Scientist: The target is a metallo-beta-lactamase domain-containing protein from Bacilli, and the binder is a 67-residue minibinder.

Target sequence: MKLTALGVWGGYPTRDAGTTSYLLQSESGFNMLLDCGSRAVTELEHELQPTQLDAVILSHYHEDHIADLGALRQYRQLYPLGQDGWDGMMLPIYGHGENEYEFSKLTLDKVSEGHLYNVENGTKVGPFDITFLKTVHPVVNYAMRIVERRTGQVLIYTGDTGYFDELTDFAKEADLLLADVYFFKDKAKMPNHLSSIEAGQIAKDAKVKKLILTHLPQFGDLDILLTEAKEAAGDAVITDLAVPHKKWQL

Starting binder: MTFTEKMIAFLKEQEPGLDEDNARMLVEAAETDDDDEVREALANFMGVDGGPPEFRDAIRDKVREVR

This is the structural model for those sequences.
């Protein structure tokens, strides 16, 4: 599977990038969006038509992870039937059920349908088997362990989280860990987002192949953030920043 | 209502999607005689440290009200 970064900021967009959104494409051509933050639809359109999405899966309902869902649904509602072969396929949007109001907004009649993911037993989405871990965050957020059945490749997406011990076992031996890293090393032990050294330590202890830092701060030197994470992750882990339209083949 | 129950009710008002298990754990761990420590812990949890003064002030005032 291939991961493409679309939005990489935590909290709010800038002229340079939007907020958390990532395109995951299977070897079989299944197109899944991981979160749909600010500017996700316009950034996605540089990679593929938003009508070509097969599914969306949401970590949680904070604004910076869902801001473009309305735009996405309206794009698919108004895009002319027959244009580029568009048939009006209803978009499945997966989310947790622990916020009934936000979950109910995922369904727009004939356009999109909200799907509860099964946090206890996992959820199948196209070619992917997905298991979940509730994280340390002010609102209910689930980290995802995404396994592509055909290849056995493993992607971990943390969503938003502070550090907790179970993250390391959840990420064990993953091909790619996509982690929320909002803080430099001086802010370690924040109960809502990881620091650079915490994410690096998780990646090292879990023995992941790649660590990708996302949900990035708009202020500070990101080269320092990356260096801090690399030092903690060690030389066995390929550590990188999420940059819009950067791609990683798992 | 206990201090924890009052604080959880207030935090749910501010954040309808609150993870009550995580919030309860933090409020119980941060329960001290020092209001500034509890306020700082709650503000950091809610991501409001360095945020709008009105929201930080609301958390601080609530801690003082319910202690």
């Amino acid at each position: 599977m291939k991961l493409t970064a679309l939005g990489v900021w935590g909290g709010y967009p800038t002229r340079d990038a939007g907020t958390t959104s990532y395109l995951l494409q299977s070897e079989s051509g299944f197109n899944m969006l991981l979160d749909c933050g600010s500017r996700a639809v316009t950034e996605l359109e540089h990679e593929l038509q938003p009508t070509q999405l097969d599914a969306v899966i949401l970590s949680h309902y904070h604004e910076d992870h869902i801001a473009d869902l309305g735009a996405l649904r309206q794009y698919r509602q108004l895009y002319p039937l027959g244009q580029d072969g568009w048939d009006g396929m209803m978009l499945p949007i997966y989310g947790h059920g622990e916020n009934e109001y936000e979950f109910s907004k995922l369904t727009l009649d004939k356009v999109s349908e909200g799907h509860l993911y099964n946090v206890e037993n996992g959820t199948k989405v196209g070619p992917f088997d997905i298991t979940f871990l509730k994280t340390v965050h002010p609102v209910v957020n689930y980290a995802m362990r995404i396994v592509e059945r055909r290849t056995g490749q493993v992607l971990i997406y943390t969503g938003d989280t502070g550090y907790f011990d179970e993250l390391t076992d959840f990420a064990k031996e993953a091909d790619l860990l996509l982690a929320d890293v909002y803080f430099f090393k001086d802010k370690a032990k924040m109960p809502n987002h990881l620091s650079s050294i915490e994410a690096g330590q998780i990646a090292k202890d879990a023995k992941v192949k790649k660590l990708i830092l996302t949900h990035l701060p708009q202020f500070g030197d990101l080269d320092i953030l990356l260096t801090e994470a690399k030092e903690a992750a060690g030389d066995a882990v390929i550590t990188d920043l999420a940059v819009p339209h950067k791609k990683w083949q798992l | 209502m206990t201090f924890t129950e009052k604080m959880i009710a207030f935090l749910k008002e501010q954040e309808p999607g609150l993870d009550e298990d995580n919030a309860r754990m933090l409020v119980e761990a941060a329960e001290t005689d020092d209001d500034d420590e509890v306020r700082e812990a709650l503000a950091n949890f809610m991501g409001v440290d360095g945020g709008p003064p009105e929201f930080r002030d609301a958390i601080r005032d609530k801690v003082r009200e319910v202690r």

Where do they meet?

Colleague: Mainly at two target loops, T135 to V140 and M190 to N192, plus K134 on a strand. All structures and binding effects here are computed and would need experiments to confirm them.

Scientist: Take F to R at position 55, in the binder's fourth helix, where F55 has no steady target contact. True or false: this boosts predicted affinity.

Colleague: False; predicted affinity drops, and the complex cannot be modelled reliably. No lost contact explains it. We keep the starting design.

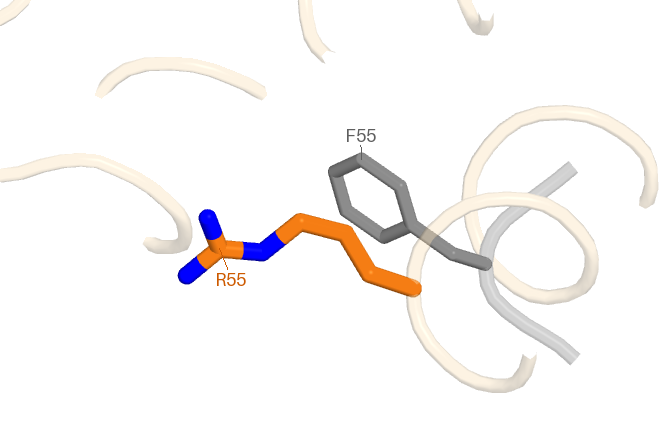
F to R at position 55, with the old side chain gray and the new one orange; target residues, blue in close-ups, are too distant to appear. Here and below, any dashes link polar atoms that lie close in one sampled model; a bond that most other predictions lack is treated as absent in the text.

Scientist: Binder loop residue L18 grazes the target's P138 and V139. Where does L to W at position 18 land relative to the starting design?

Colleague: Far below it in the predictions, with no dependable binding arrangement. Tryptophan's large ring system may not fit this loop.

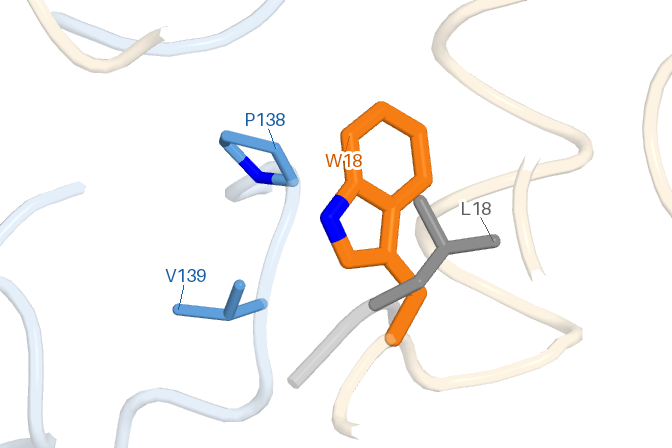
L to W at position 18, with target P138 and V139.

Scientist: R39, in the binder's third helix, makes no lasting target contact. Could you check whether R to M at position 39 gives a stronger predicted partner?

Colleague: Yes, it is predicted to be stronger and becomes the current lead. M39 makes no lasting contact either, so replacing the positive charge with a hydrophobic side chain presumably acts indirectly.

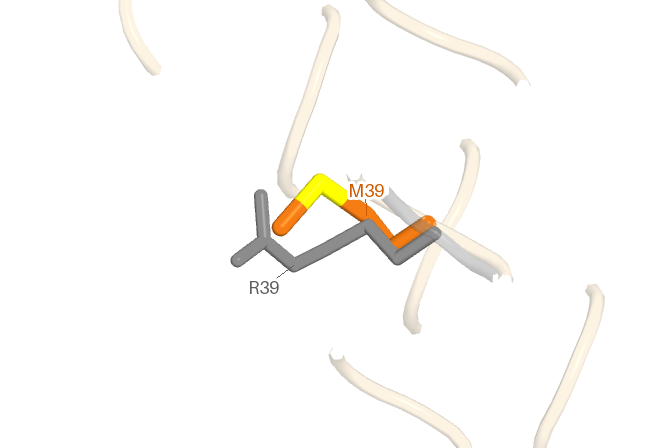
R to M at position 39, with no target residue close enough to show.

Scientist: Binder loop residue D19 forms a salt bridge with target K134, shares a backbone hydrogen bond with P138, and rests against V139 and V140. Evaluate D to E at position 19.

Colleague: It is predicted to underperform the current lead. E19 keeps those interactions and also packs against K134, while binder N22 gains contact with target V136. But binder D21 loses its own salt bridge to K134. The longer side chain may disturb how the two acids share that lysine.

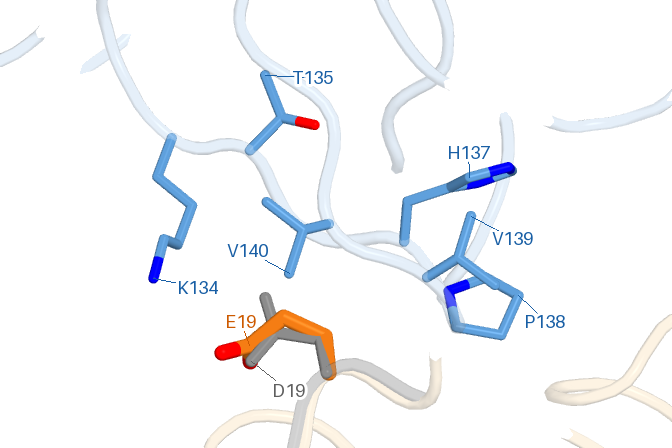
D to E at position 19, with target K134, T135 and H137 to V140.

Scientist: F45, in the binder's third helix, lies against target H137, P138 and P191. Would F to L at position 45 count as affinity-maturing in the predictions?

Colleague: No, it sharply erodes predicted affinity, and the binder's placement becomes uncertain. Leucine is hydrophobic too, but probably lacks the broad, flat face that suits a histidine and two prolines.

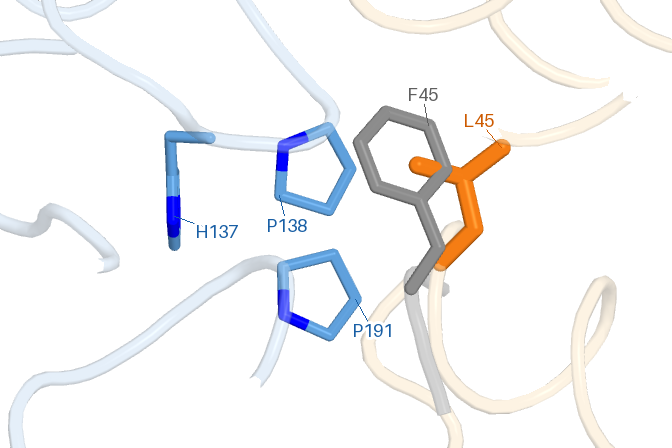
F to L at position 45, with target H137, P138 and P191.

Scientist: Binder loop residue E15 leans on target V139. With E to K at position 15, is predicted binding worse than the current lead's?

Colleague: Yes, far worse, and no trustworthy complex emerges. Both side chains have carbons that could touch valine, so the reversed charge is the likelier cause, though the contacts don't reveal why.

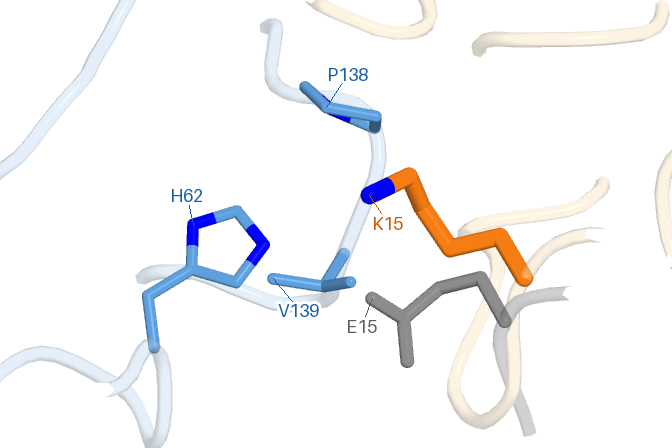
E to K at position 15, with target H62, P138 and V139.

Scientist: M46, in the binder's third helix, just brushes target P138. True or false: M to I at position 46 raises predicted affinity.

Colleague: False; predicted affinity falls. I46 still brushes P138, and binder D49 even gains a salt bridge to target K187. The contacts don't explain the decline, though isoleucine, branched near the backbone, may sit less comfortably in this helix.

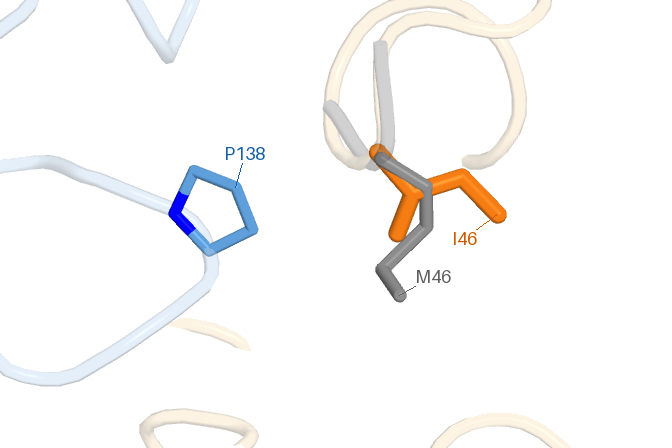
M to I at position 46, with target P138.

Scientist: Back to binder L18 and its light touch on target P138 and V139. Where does L to I at position 18 land?

Colleague: Below the current lead in predicted binding, although the light touch remains. Since tryptophan also fares badly, leucine's particular shape may help position the loop.

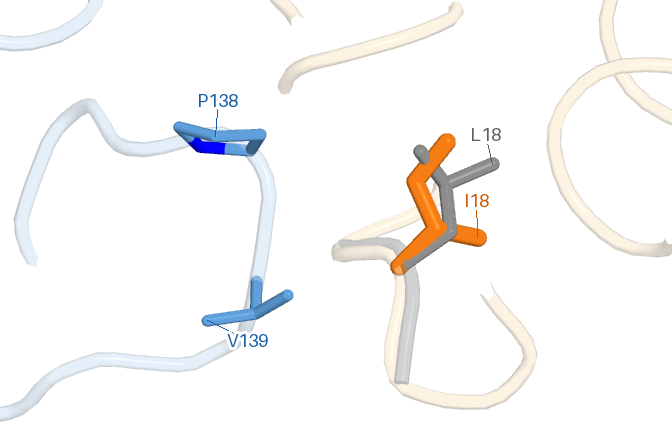
L to I at position 18, with target P138 and V139.

Scientist: Does D to G at position 19 make a stronger predicted partner? That is the binder aspartate engaging target K134 and P138 to V140.

Colleague: No, the predicted partner is much weaker, with no convincing fit. Glycine removes the charge and side-chain packing and probably loosens the loop. Together with the glutamate result, this suggests both charge and length matter.

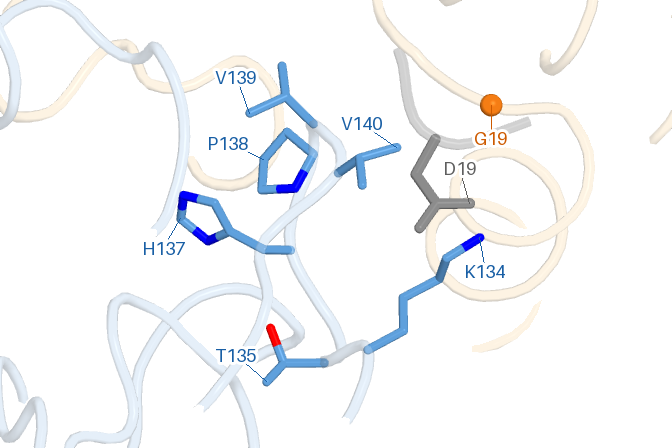
D to G at position 19, with target K134, T135 and H137 to V140.

Scientist: Evaluate F to R at position 45, replacing the binder ring that sits against target H137, P138 and P191.

Colleague: It is predicted to fall far short of the current lead, and its position on the target is unresolved. Flexible, charged arginine seems no better than leucine at replacing an aromatic ring on this largely nonpolar patch.

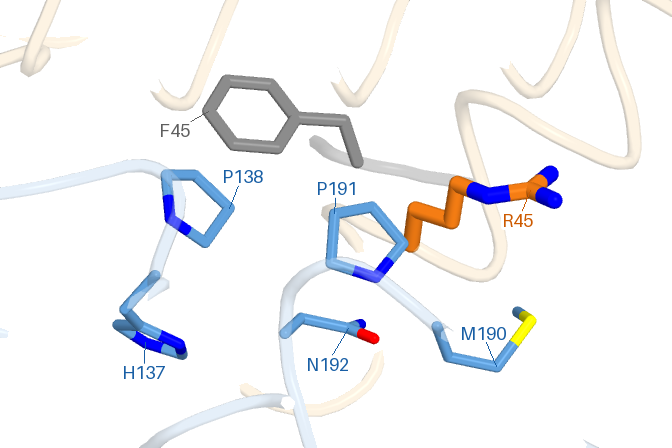
F to R at position 45, with target H137, P138 and M190 to N192.

Scientist: D21, in the binder's second helix, pairs with target K134. Is D to E at position 21 expected to mature affinity?

Colleague: No, predicted affinity stays about flat, so D21 remains. E21 preserves the salt bridge, suggesting either acid can reach. Binder D49 also pairs with target K187, without evident benefit.

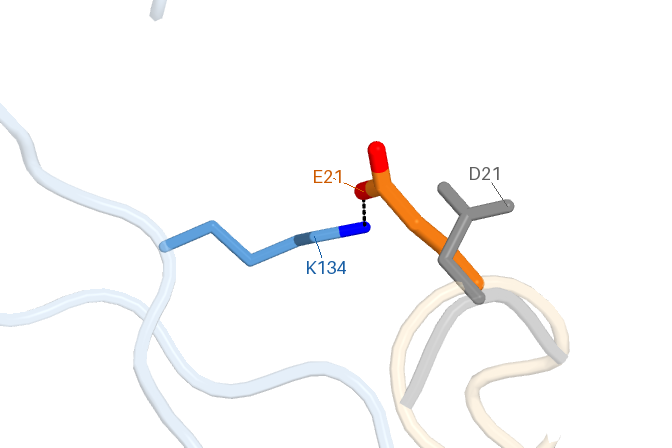
D to E at position 21, with target K134.

Scientist: L26, also in the binder's second helix, has no consistent target contact. Does L to V at position 26 worsen predicted binding?

Colleague: No, predicted binding improves, and this becomes the current lead, retaining M39. V26 now packs against target P191, and binder M25 against target V136. The smaller side chain may let the helix settle closer to both loops.

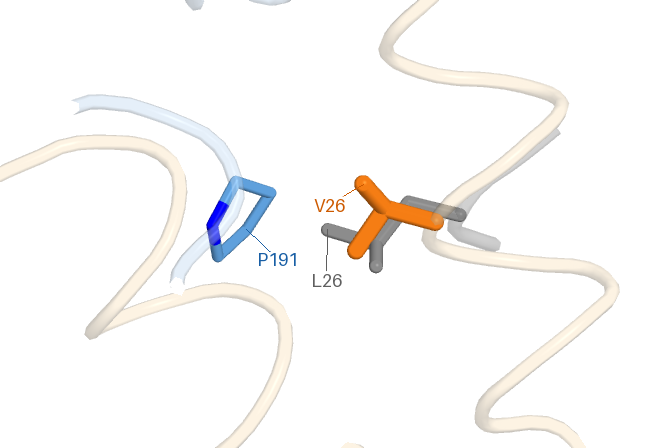
L to V at position 26, with target P191.

Scientist: N22, on that same binder helix, hydrogen-bonds to the backbone of target T135 and H137. True or false: N to A at position 22 increases predicted affinity.

Colleague: False; predicted affinity goes down. A22 only skims H137. A methyl group cannot replace the amide's hydrogen bonds, which probably explains the loss.

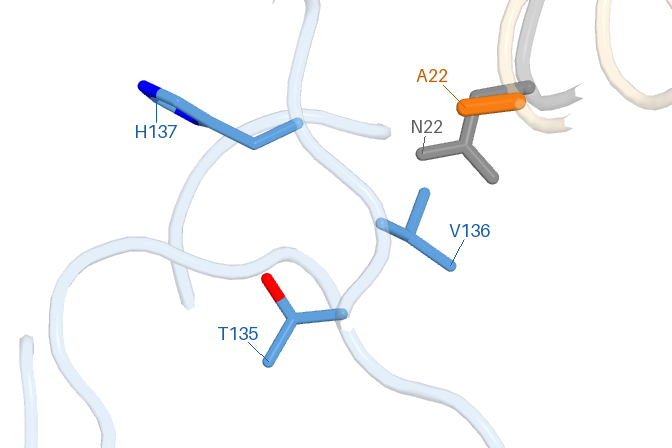
N to A at position 22, with target T135, V136 and H137.

Scientist: Binder loop residue V48 makes no regular contact with the target. Where does V to I at position 48 land?

Colleague: About on par with the current lead in the predictions, so V48 stays. The longer I48 reaches target Y182, and binder F45 gains a backbone hydrogen bond to target N192, but these additions apparently contribute little overall.

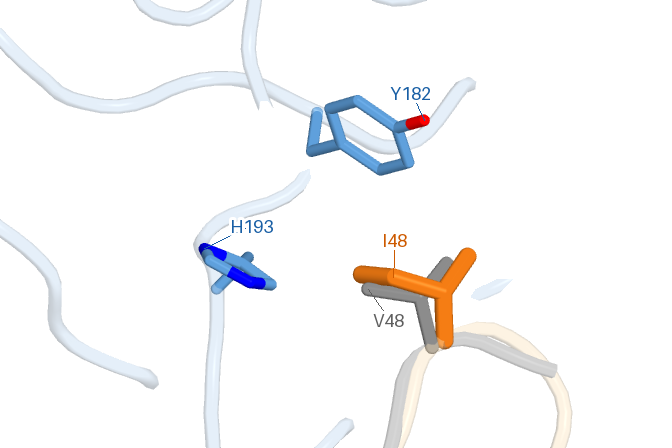
V to I at position 48, with target Y182 and H193.

Scientist: D57, in the binder's fourth helix, has no stable target contact. Could you check whether D to E at position 57 yields a stronger predicted partner?

Colleague: No, the predicted partner is roughly equivalent, and D57 stays. E57 keeps the charge and still doesn't engage the target. Binder M25 loses its contact with target V136, at no apparent cost.

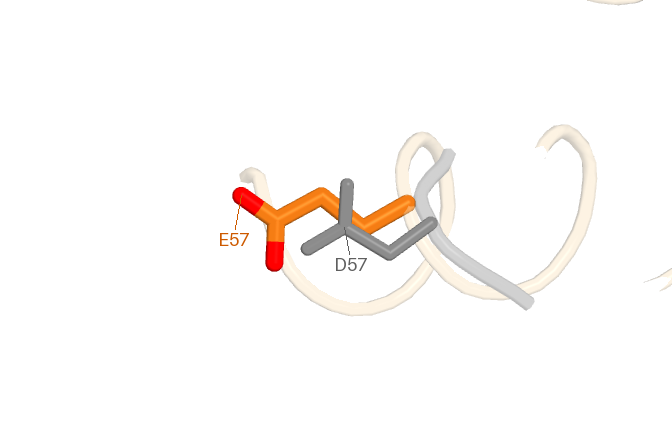
D to E at position 57, with no target residue close enough to show.

Scientist: Evaluate F to R at position 55 again, now alongside M39 and V26. Binder F55 still has no steady target contact.

Colleague: This design is predicted to outperform the current lead and replaces it. R55 makes no steady contact either, and binder M25 loses its packing against target V136, so the contacts don't explain the gain. Since this mutation hurts the starting design, its effect seems to depend on M39, V26 or both.

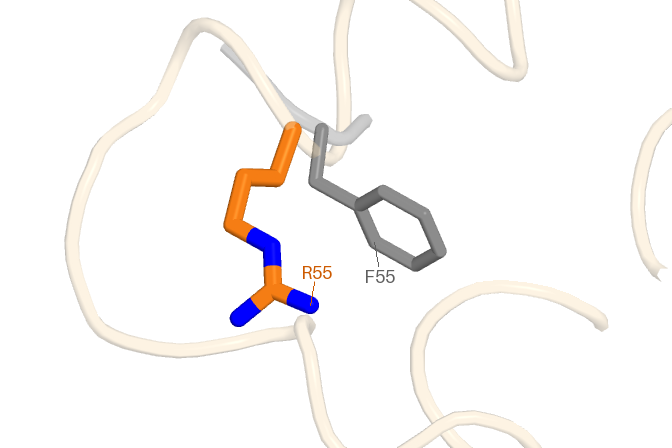
F to R at position 55, with no target residue near enough to draw.

Scientist: Which design is best overall?

Colleague: That one, carrying V26, M39 and R55. It is predicted to bind far better than the starting design, with a confidently modelled interface.

Final binder: MTFTEKMIAFLKEQEPGLDEDNARMVVEAAETDDDDEVMEALANFMGVDGGPPERRDAIRDKVREVR

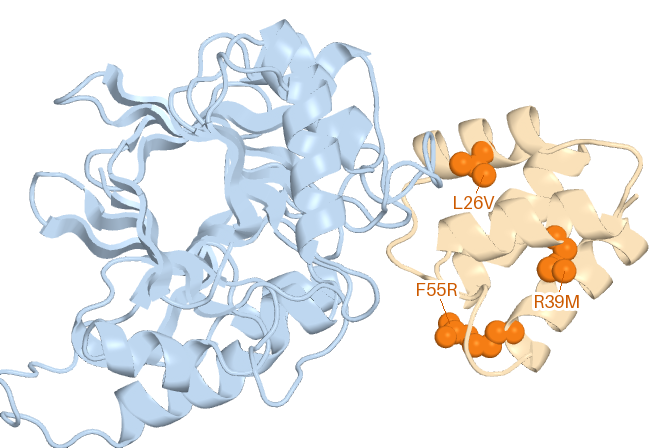
The whole final complex, with the target pale blue, the binder pale orange and the changed side chains as orange spheres.

Scientist: What does this target want from a binder?

Colleague: The predictions favor a binder that holds both loops. Aspartate at binder position 19 and either acid at 21 pair with target K134, while D19 also grips P138 to V140. The amide of N22 bonds to the target backbone at T135 and H137. Aromatic F45 covers target H137, P138 and P191, and small, hydrophobic V26 adds packing on P191. Binder E15 rests on target V139, and N44 meets target M190 and N192, though no mutation tests N44.

Around that core, the predictions favor keeping binder L18 and M46, and using M39, with R55 helping only in the improved background. They disfavor losing the ring at 45, shortening or lengthening D19, removing the amide at 22, reversing the charge at 15, and placing tryptophan or isoleucine at 18. Extra contacts with target Y182 or K187 bring no predicted gain in these designs.